The target is an RNA polymerase sigma factor from Pseudomonadota.

Target sequence: MEVRDPDVELLRQVAQGDERAARRLVAARLPRVLAFATRVLGERSDAEDVAQEVFLRVWRHAGRWRAGTARFDTWLHTVTLNLCRDRIRRRRETLIAEPPDLPDPTPDAQARMEAAAGARSVATAIASLPERQKLAIILVHYQEMSNIEAATIMSVSVEALESLLSRGRRTLRHSLTGEERRHD

Starting binder sequence: MSKEGLRRELEEARRRRGEAVERLAEMFERAKGDDSDEALRIKPKYLRAVDEYRILEDEIRRL

Predicted structure:
Amino acid sequence: MEVRDPDVELLRQVAQGDERAARRLVAARLPRVLAFATRVLGERSDAEDVAQEVFLRVWRHAGRWRAGTARFDTWLHTVTLNLCRDRIRRRRETLIAEPPDLPDPTPDAQARMEAAAGARSVATAIASLPERQKLAIILVHYQEMSNIEAATIMSVSVEALESLLSRGRRTLRHSLTGEERRHD
Amino acid sequence: MSKEGLRRELEEARRRRGEAVERLAEMFERAKGDDSDEALRIKPKYLRAVDEYRILEDEIRRL
Repeated sequence: MEVRDPDVELLRQVAQGDERAARRLVAARLPRVLAFATRVLGERSDAEDVAQEVFLRVWRHAGRWRAGTARFDTWLHTVTLNLCRDRIRRRRETLIAEPPDLPDPTPDAQARMEAAAGARSVATAIASLPERQKLAIILVHYQEMSNIEAATIMSVSVEALESLLSRGRRTLRHSLTGEERRHD
Repeated sequence: MSKEGLRRELEEARRRRGEAVERLAEMFERAKGDDSDEALRIKPKYLRAVDEYRILEDEIRRL
């Protein structure tokens, strides 16, 4: 079908070496990949490196893509998450072995992003969630993945994904959902 | 990959996100008075569209 995976034809063209198709794919997916990786990693510079590696993998994978399996966006997010987890693992190892003295991130770009002060408050609250709850919220609410797709990306059952969302939403009520409907 | 061609595609993607930001802002204003469930559904979509718009602006500027 057309709407569920509109990129099947685009991926075919990319696999054939069509540079215009490649530019269209990057433009369509780079912002989503960067936004996802930035929320997972908490740092834009690492997210840009992840995005670069993601697209290298897309170029290698495009020729093997087949319609009728999981959506391309599901695969794309799985690759992105795996690369983010690799960076988090390496970051922890580096931090342990690294001298102190890392300066805090510069605040002025962050202050400009506070044109939506609610956006900063929500971002801080999400960063404070336990990791699996955070990922579930990011995938379902920000990346608009279905519960089934998010469960696939996270390698958990749909039931576990739904439990993570329920707990994450409860914690974020004032920042993300506003009000919890307990009677319903 | 041609920088000029990529710039054009990124500019088109940014334009679409800008339209989404405007549409979602209007939808949120209509919903926040009486329909808190719809407003809650709209807010993450709006924030994502703003995020992606800013990302695209940065990428275009770096070309």

Every structure and every effect on binding described here is predicted by computation, not measured.

## Candidate 1: E9R

What happens when E9R reverses a charge in the binder's first helix?

Result: The candidate ranks far lower than the parent sequence, here the starting binder. Glu9 lies against the target's Arg23 and Arg24, whereas the arginine version has no reliable modelled pose. Another positive charge beside that pair is probably repelled.

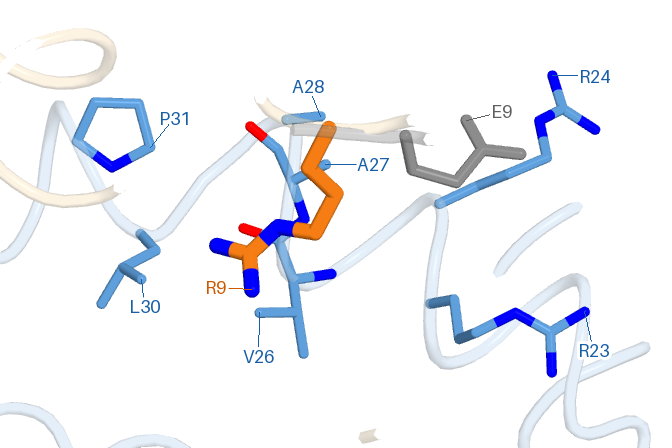
E9R overlaid on the parent's pose near Arg23 and Arg24, with the old side chain gray, the new one orange and target residues blue. Here and below, any dashes link polar atoms that lie close in one sampled model; the text goes by what most predictions agree on, which may be fewer bonds.

## Candidate 2: E9Y

How does an uncharged ring, E9Y, fare at the same position?

Result: It is inferior by the score, and its placement is uncertain. Tyrosine adds no positive charge, so the likely cost is losing an acid that complements the target's Arg23 and Arg24.

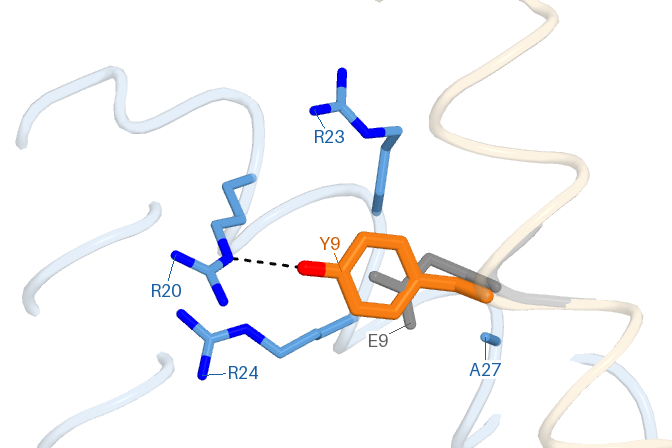
E9Y with the target's Arg20, Arg23, Arg24 and Ala27.

## Candidate 3: L40Q, K43Q, R48E, E59M

What do L40Q, K43Q, R48E and E59M do together in the second helix?

Result: They are predicted to impair binding severely, and no dependable pose emerges. In the parent, Leu40 and Lys43 only graze the target, but Arg48 hydrogen-bonds to the backbone of target Tyr142 and forms a salt bridge with Glu144, while Glu59 pairs with target Arg44. Removing these charge pairs could be costly, though no single change can be blamed.

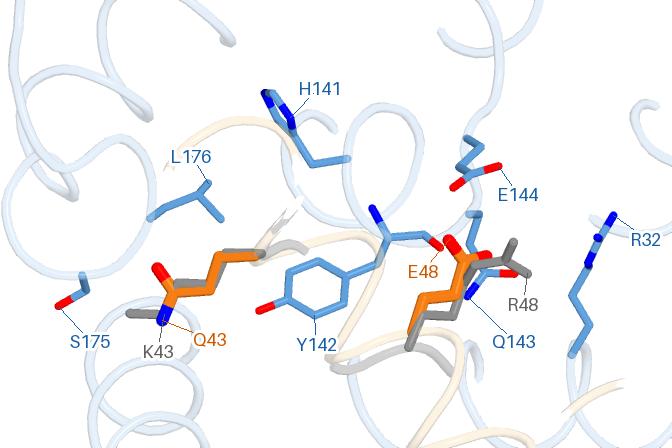
R48E and K43Q overlaid on the parent's pose, with target residues including Tyr142, Glu144 and Leu176.

## Candidate 4: D58S

What follows from D58S, late in the second helix?

Result: The ranking is essentially unchanged, and the parent stays. Asp58 forms a salt bridge with target Arg44, while serine makes no lasting contact, and the binder's Leu47 also loses touch with target Ala119. The bridge seems dispensable, perhaps because the binder's Glu59 engages the same arginine.

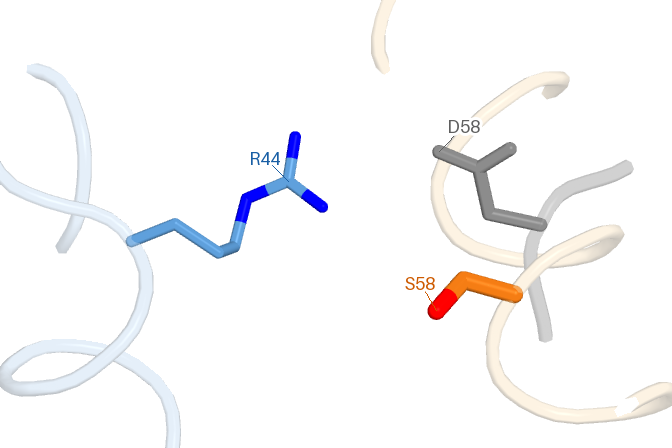
D58S with the target's Arg44.

## Candidate 5: I55D

How does the second helix respond to I55D?

Result: This candidate is far inferior by the score. Ile55 rests on a nonpolar patch formed by the target's Pro31, Leu34 and Ala35; with aspartate, the binder cannot be placed with confidence. Burying a charge there would mean shedding its water for little return.

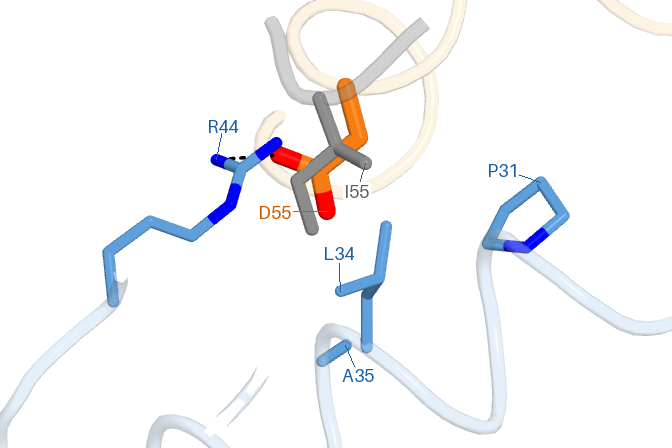
I55D with the target's Pro31, Leu34, Ala35 and Arg44.

## Candidate 6: R62M

What is the effect of R62M, near the binder's C-terminus?

Result: Predicted binding stays about level, and the change is not kept. Arg62 pairs with target Glu48 but also sits near the like-charged Arg44. Methionine merely brushes Glu48, so the lost attraction and the relieved repulsion may cancel.

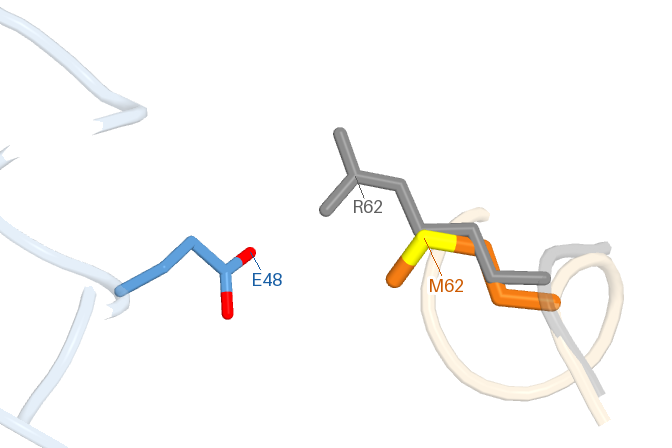
R62M with the target's Glu48.

## Candidate 7: E9R, R17E, K45R, R54N

Where does E9R rank when joined by R17E, K45R and R54N?

Result: The combination ranks much lower and lacks a trustworthy pose. In the parent, Arg17 skims the target's Ala28 and Pro31, Lys45 meets Glu144, and Arg54 lies against Met113. E9R is damaging alone and could account for the drop, so we learn little about its companions.

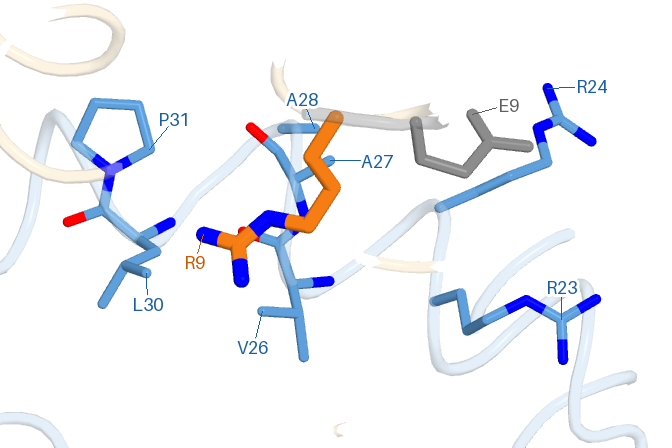
E9R overlaid on the parent's pose, with target residues including Arg23, Arg24 and Ala27.

## Candidate 8: E59S

What does a smaller side chain, E59S, do in the second helix?

Result: It is predicted to impair binding, and the pose becomes doubtful. Glu59 lies along the target's Leu30 and Leu34 and pairs with Arg44, despite the nearby acid Glu48. Serine probably lacks both the reach for that packing and the charge for that pairing.

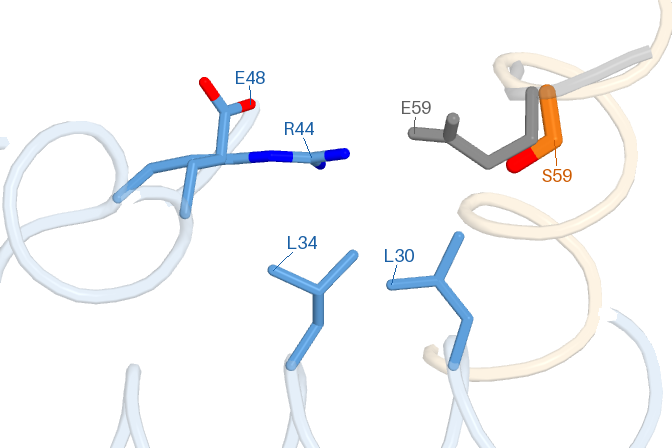
E59S with the target's Leu30, Leu34, Arg44 and Glu48.

## Candidate 9: E9L

How does a hydrophobic residue, E9L, compare in the first helix?

Result: The candidate falls far below the parent in rank, with no convincing pose. Leucine generally suits helices, but offers no charge to the target's Arg23 and Arg24. Positive, aromatic and aliphatic replacements all lose here, which points to the acid itself as the useful feature.

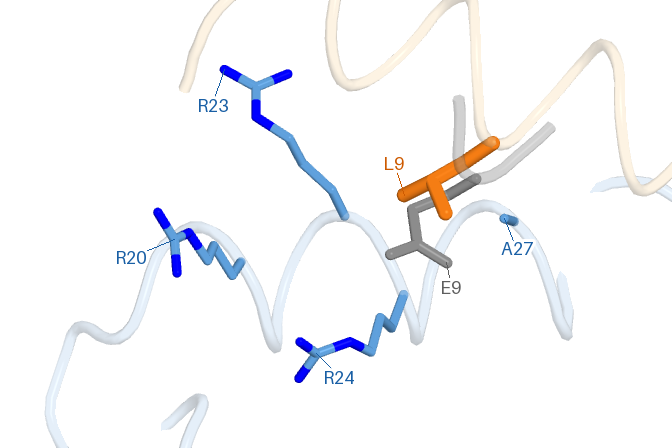
E9L with the target's Arg20, Arg23, Arg24 and Ala27.

## Candidate 10: L56E

What comes of placing an acid in the second helix with L56E?

Result: By the score, it is greatly inferior. Leu56 covers the target's Pro31, and the glutamate version finds no clear position on the target. Proline's hydrocarbon ring plausibly needs a nonpolar neighbour.

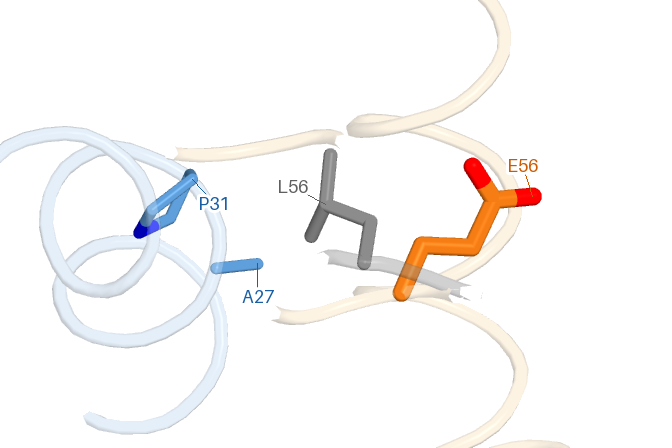
L56E overlaid on the parent's pose, with the target's Ala27 and Pro31.

## Candidate 11: I55E

What about I55E, a longer acid than the aspartate tried there?

Result: A large loss of binding is predicted, again without a reliable pose. Extra length does not replace the packing of Ile55 on the target's Pro31, Leu34 and Ala35. Both acids suggest that this patch wants a hydrophobic partner.

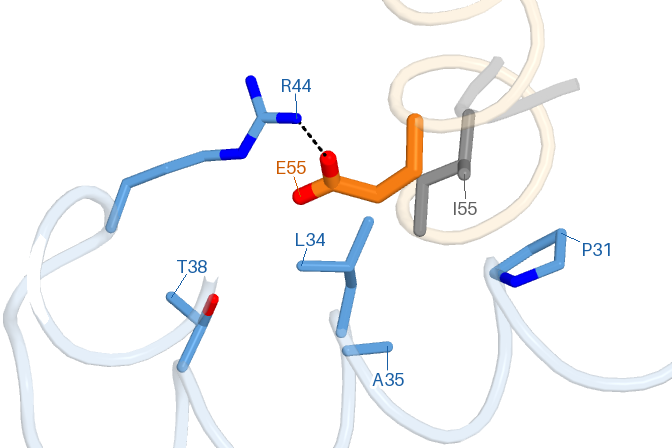
I55E with the target's Pro31, Leu34, Ala35, Thr38 and Arg44.

## Candidate 12: L40N

How does L40N, early in the second helix, affect the design?

Result: It ranks lower, and its pose is unsettled. Leu40 makes only glancing contact with the target's Leu176 and Glu179, which hardly explains the loss. Asparagine is more polar and less suited to helices, and either property might matter.

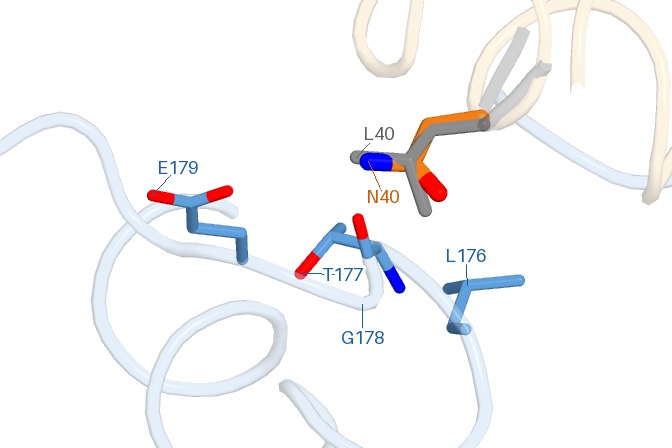
L40N overlaid on the parent's pose, with target residues including Leu176 and Glu179.

## Candidate 13: G5E

What does adding a side chain with G5E do to the first helix?

Result: The change is predicted to weaken binding and leaves the placement unclear. Gly5 only just reaches target Arg23, so an acid might seem a natural partner. The contacts do not explain the loss, though crowding is possible.

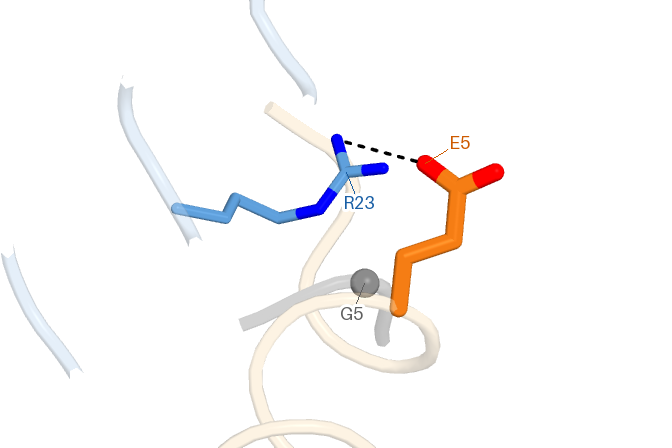
G5E with the target's Arg23.

## Candidate 14: L47A

What happens when L47A shortens a side chain midway along the second helix?

Result: The candidate is far superior by the score and becomes the parent sequence. Leu47 presses on the target's Ala119 and Tyr142, while alanine lightly touches Arg39 and Tyr142. Meanwhile the binder's Leu40 gains packing on target Arg169. Removing bulk may let the whole helix settle more closely.

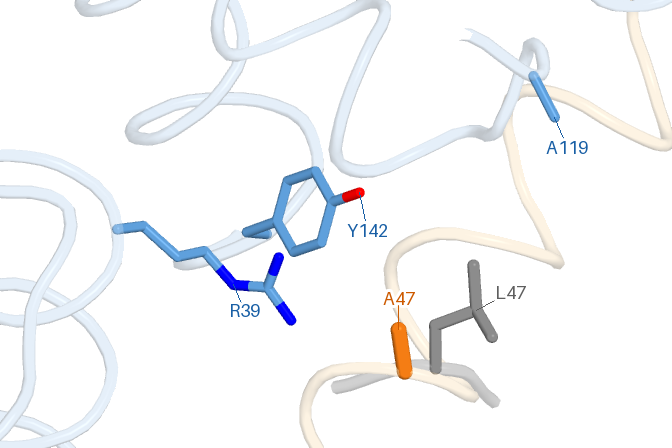
L47A with the target's Arg39, Ala119 and Tyr142.

## Candidate 15: R17F

With Ala47 in place, how does R17F fare in the first helix?

Result: It ranks far below the new parent and yields no credible pose. Arg17 has only faint contact with the target's Ala27, Ala28 and Pro31, so the size of the loss is unexplained. A rigid ring may fit poorly where a flexible side chain can bend away.

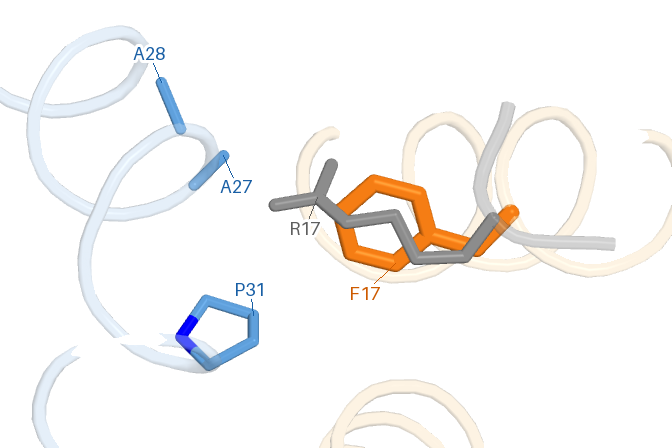
R17F with the target's Ala27, Ala28 and Pro31.

## Candidate 16: P44L

What does exchanging a proline within the second helix, P44L, bring?

Result: It is predicted to improve binding and is carried forward. Pro44 meets the target's His141 and Tyr142; leucine contacts His141 and Ile126. It probably fills this largely nonpolar site better, and may make the helix more regular.

Elsewhere, the binder's Phe28 and Lys32 gain packing on target Gly118 and Glu180, and Gly33 gains a backbone hydrogen bond to Arg181. The binder's Ala13, Lys45 and Arg48 lose packing on Ala27, Glu144 and Gln143, respectively, suggesting a shift across the interface.

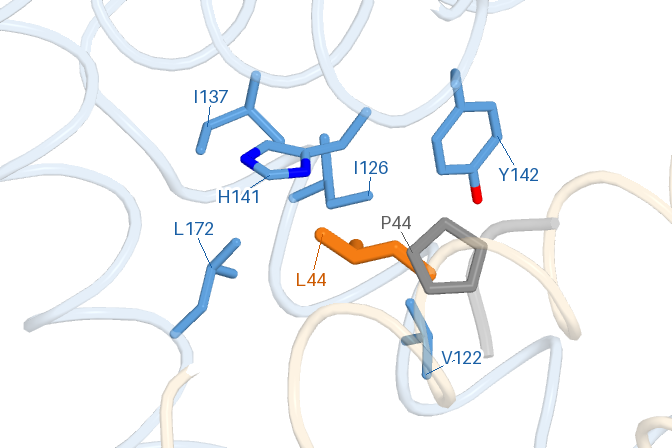
P44L with target residues including Val122, Ile126, His141 and Tyr142.

## Candidate 17: D34E

How does D34E, in the loop between the binder's helices, compare?

Result: It is about equal by the score, so Asp34 stays. Aspartate grazes target Thr177, and glutamate makes a backbone hydrogen bond to it. The binder's Asp35, however, loses its backbone bond to target Arg173, apparently an even trade.

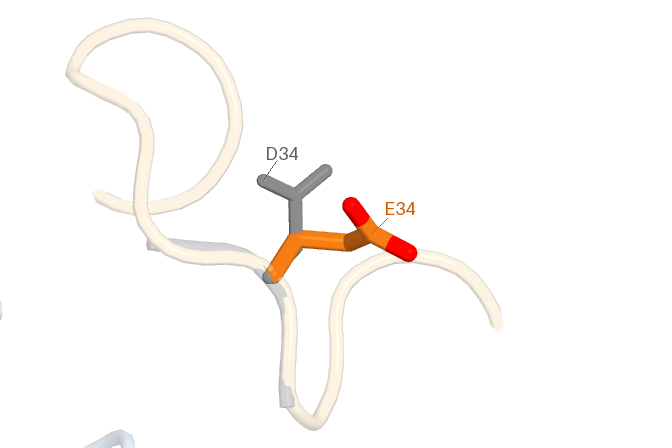
D34E, with no target residue close enough to be drawn.

## Candidate 18: G18K, A49I, R54L, R62K

What do G18K, A49I, R54L and R62K do together across both helices?

Result: The candidate ranks much higher and replaces the parent. Lys18 forms a salt bridge with target Asp108, where glycine has no steady contact. Leu54 lies on the target's Arg112 and Ala116, whereas Arg54 touches Gln110 in the parent. Position 49 has no stable target contact either way, and Lys62 keeps arginine's pairing with target Glu48 and proximity to Arg44.

The binder's Lys45 and Arg48 regain packing on Glu144 and Gln143, and Val50 meets Ala115. Binder Tyr46 leaves Ala119, and Arg48 no longer sits near the like-charged Arg32. The new charge pair and nonpolar packing are plausible contributors, but no change is tested alone.

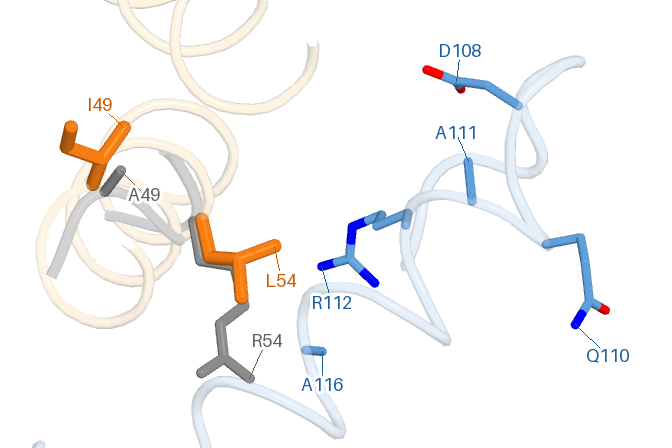
R54L and A49I with target residues including Gln110, Arg112 and Ala116.

## What the predictions favor

The best design carries G18K, P44L, L47A, A49I, R54L and R62K. It ranks far above the starting binder, and its interface is predicted with confidence.

Final binder sequence: MSKEGLRRELEEARRRRKEAVERLAEMFERAKGDDSDEALRIKLKYARIVDEYLILEDEIRKL

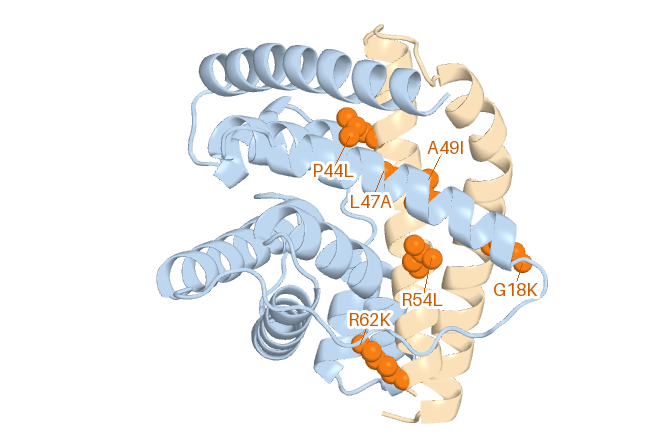
The final complex, with the target pale blue, the binder pale orange and side chains that differ from the start as orange spheres.

The predictions favor a second helix with nonpolar side chains sized to their sites. Binder Ile55 and Leu56 cover the patch around target Pro31, Leu44 reaches Val122, Ile126, His141 and Leu172, and Leu40 lies against Arg169, Leu172 and Arg173. Position 47, facing the target's Ala119 and Val122, does better small.

Around this packing, they favor complementary charges: binder Glu9 beside target Arg23 and Arg24, and Glu59 beside Arg44. The binder's Arg48 and Asp51 also pair with target Glu144 and Arg39, and Lys18 with Asp108, though their individual worth is untested, as is that of Leu54. The salt bridges at binder positions 58 and 62 each appear optional.

The binder changes to avoid are acids at 55 or 56, loss of the acid at 9 or 59, glutamate at 5, phenylalanine at 17 and asparagine at 40.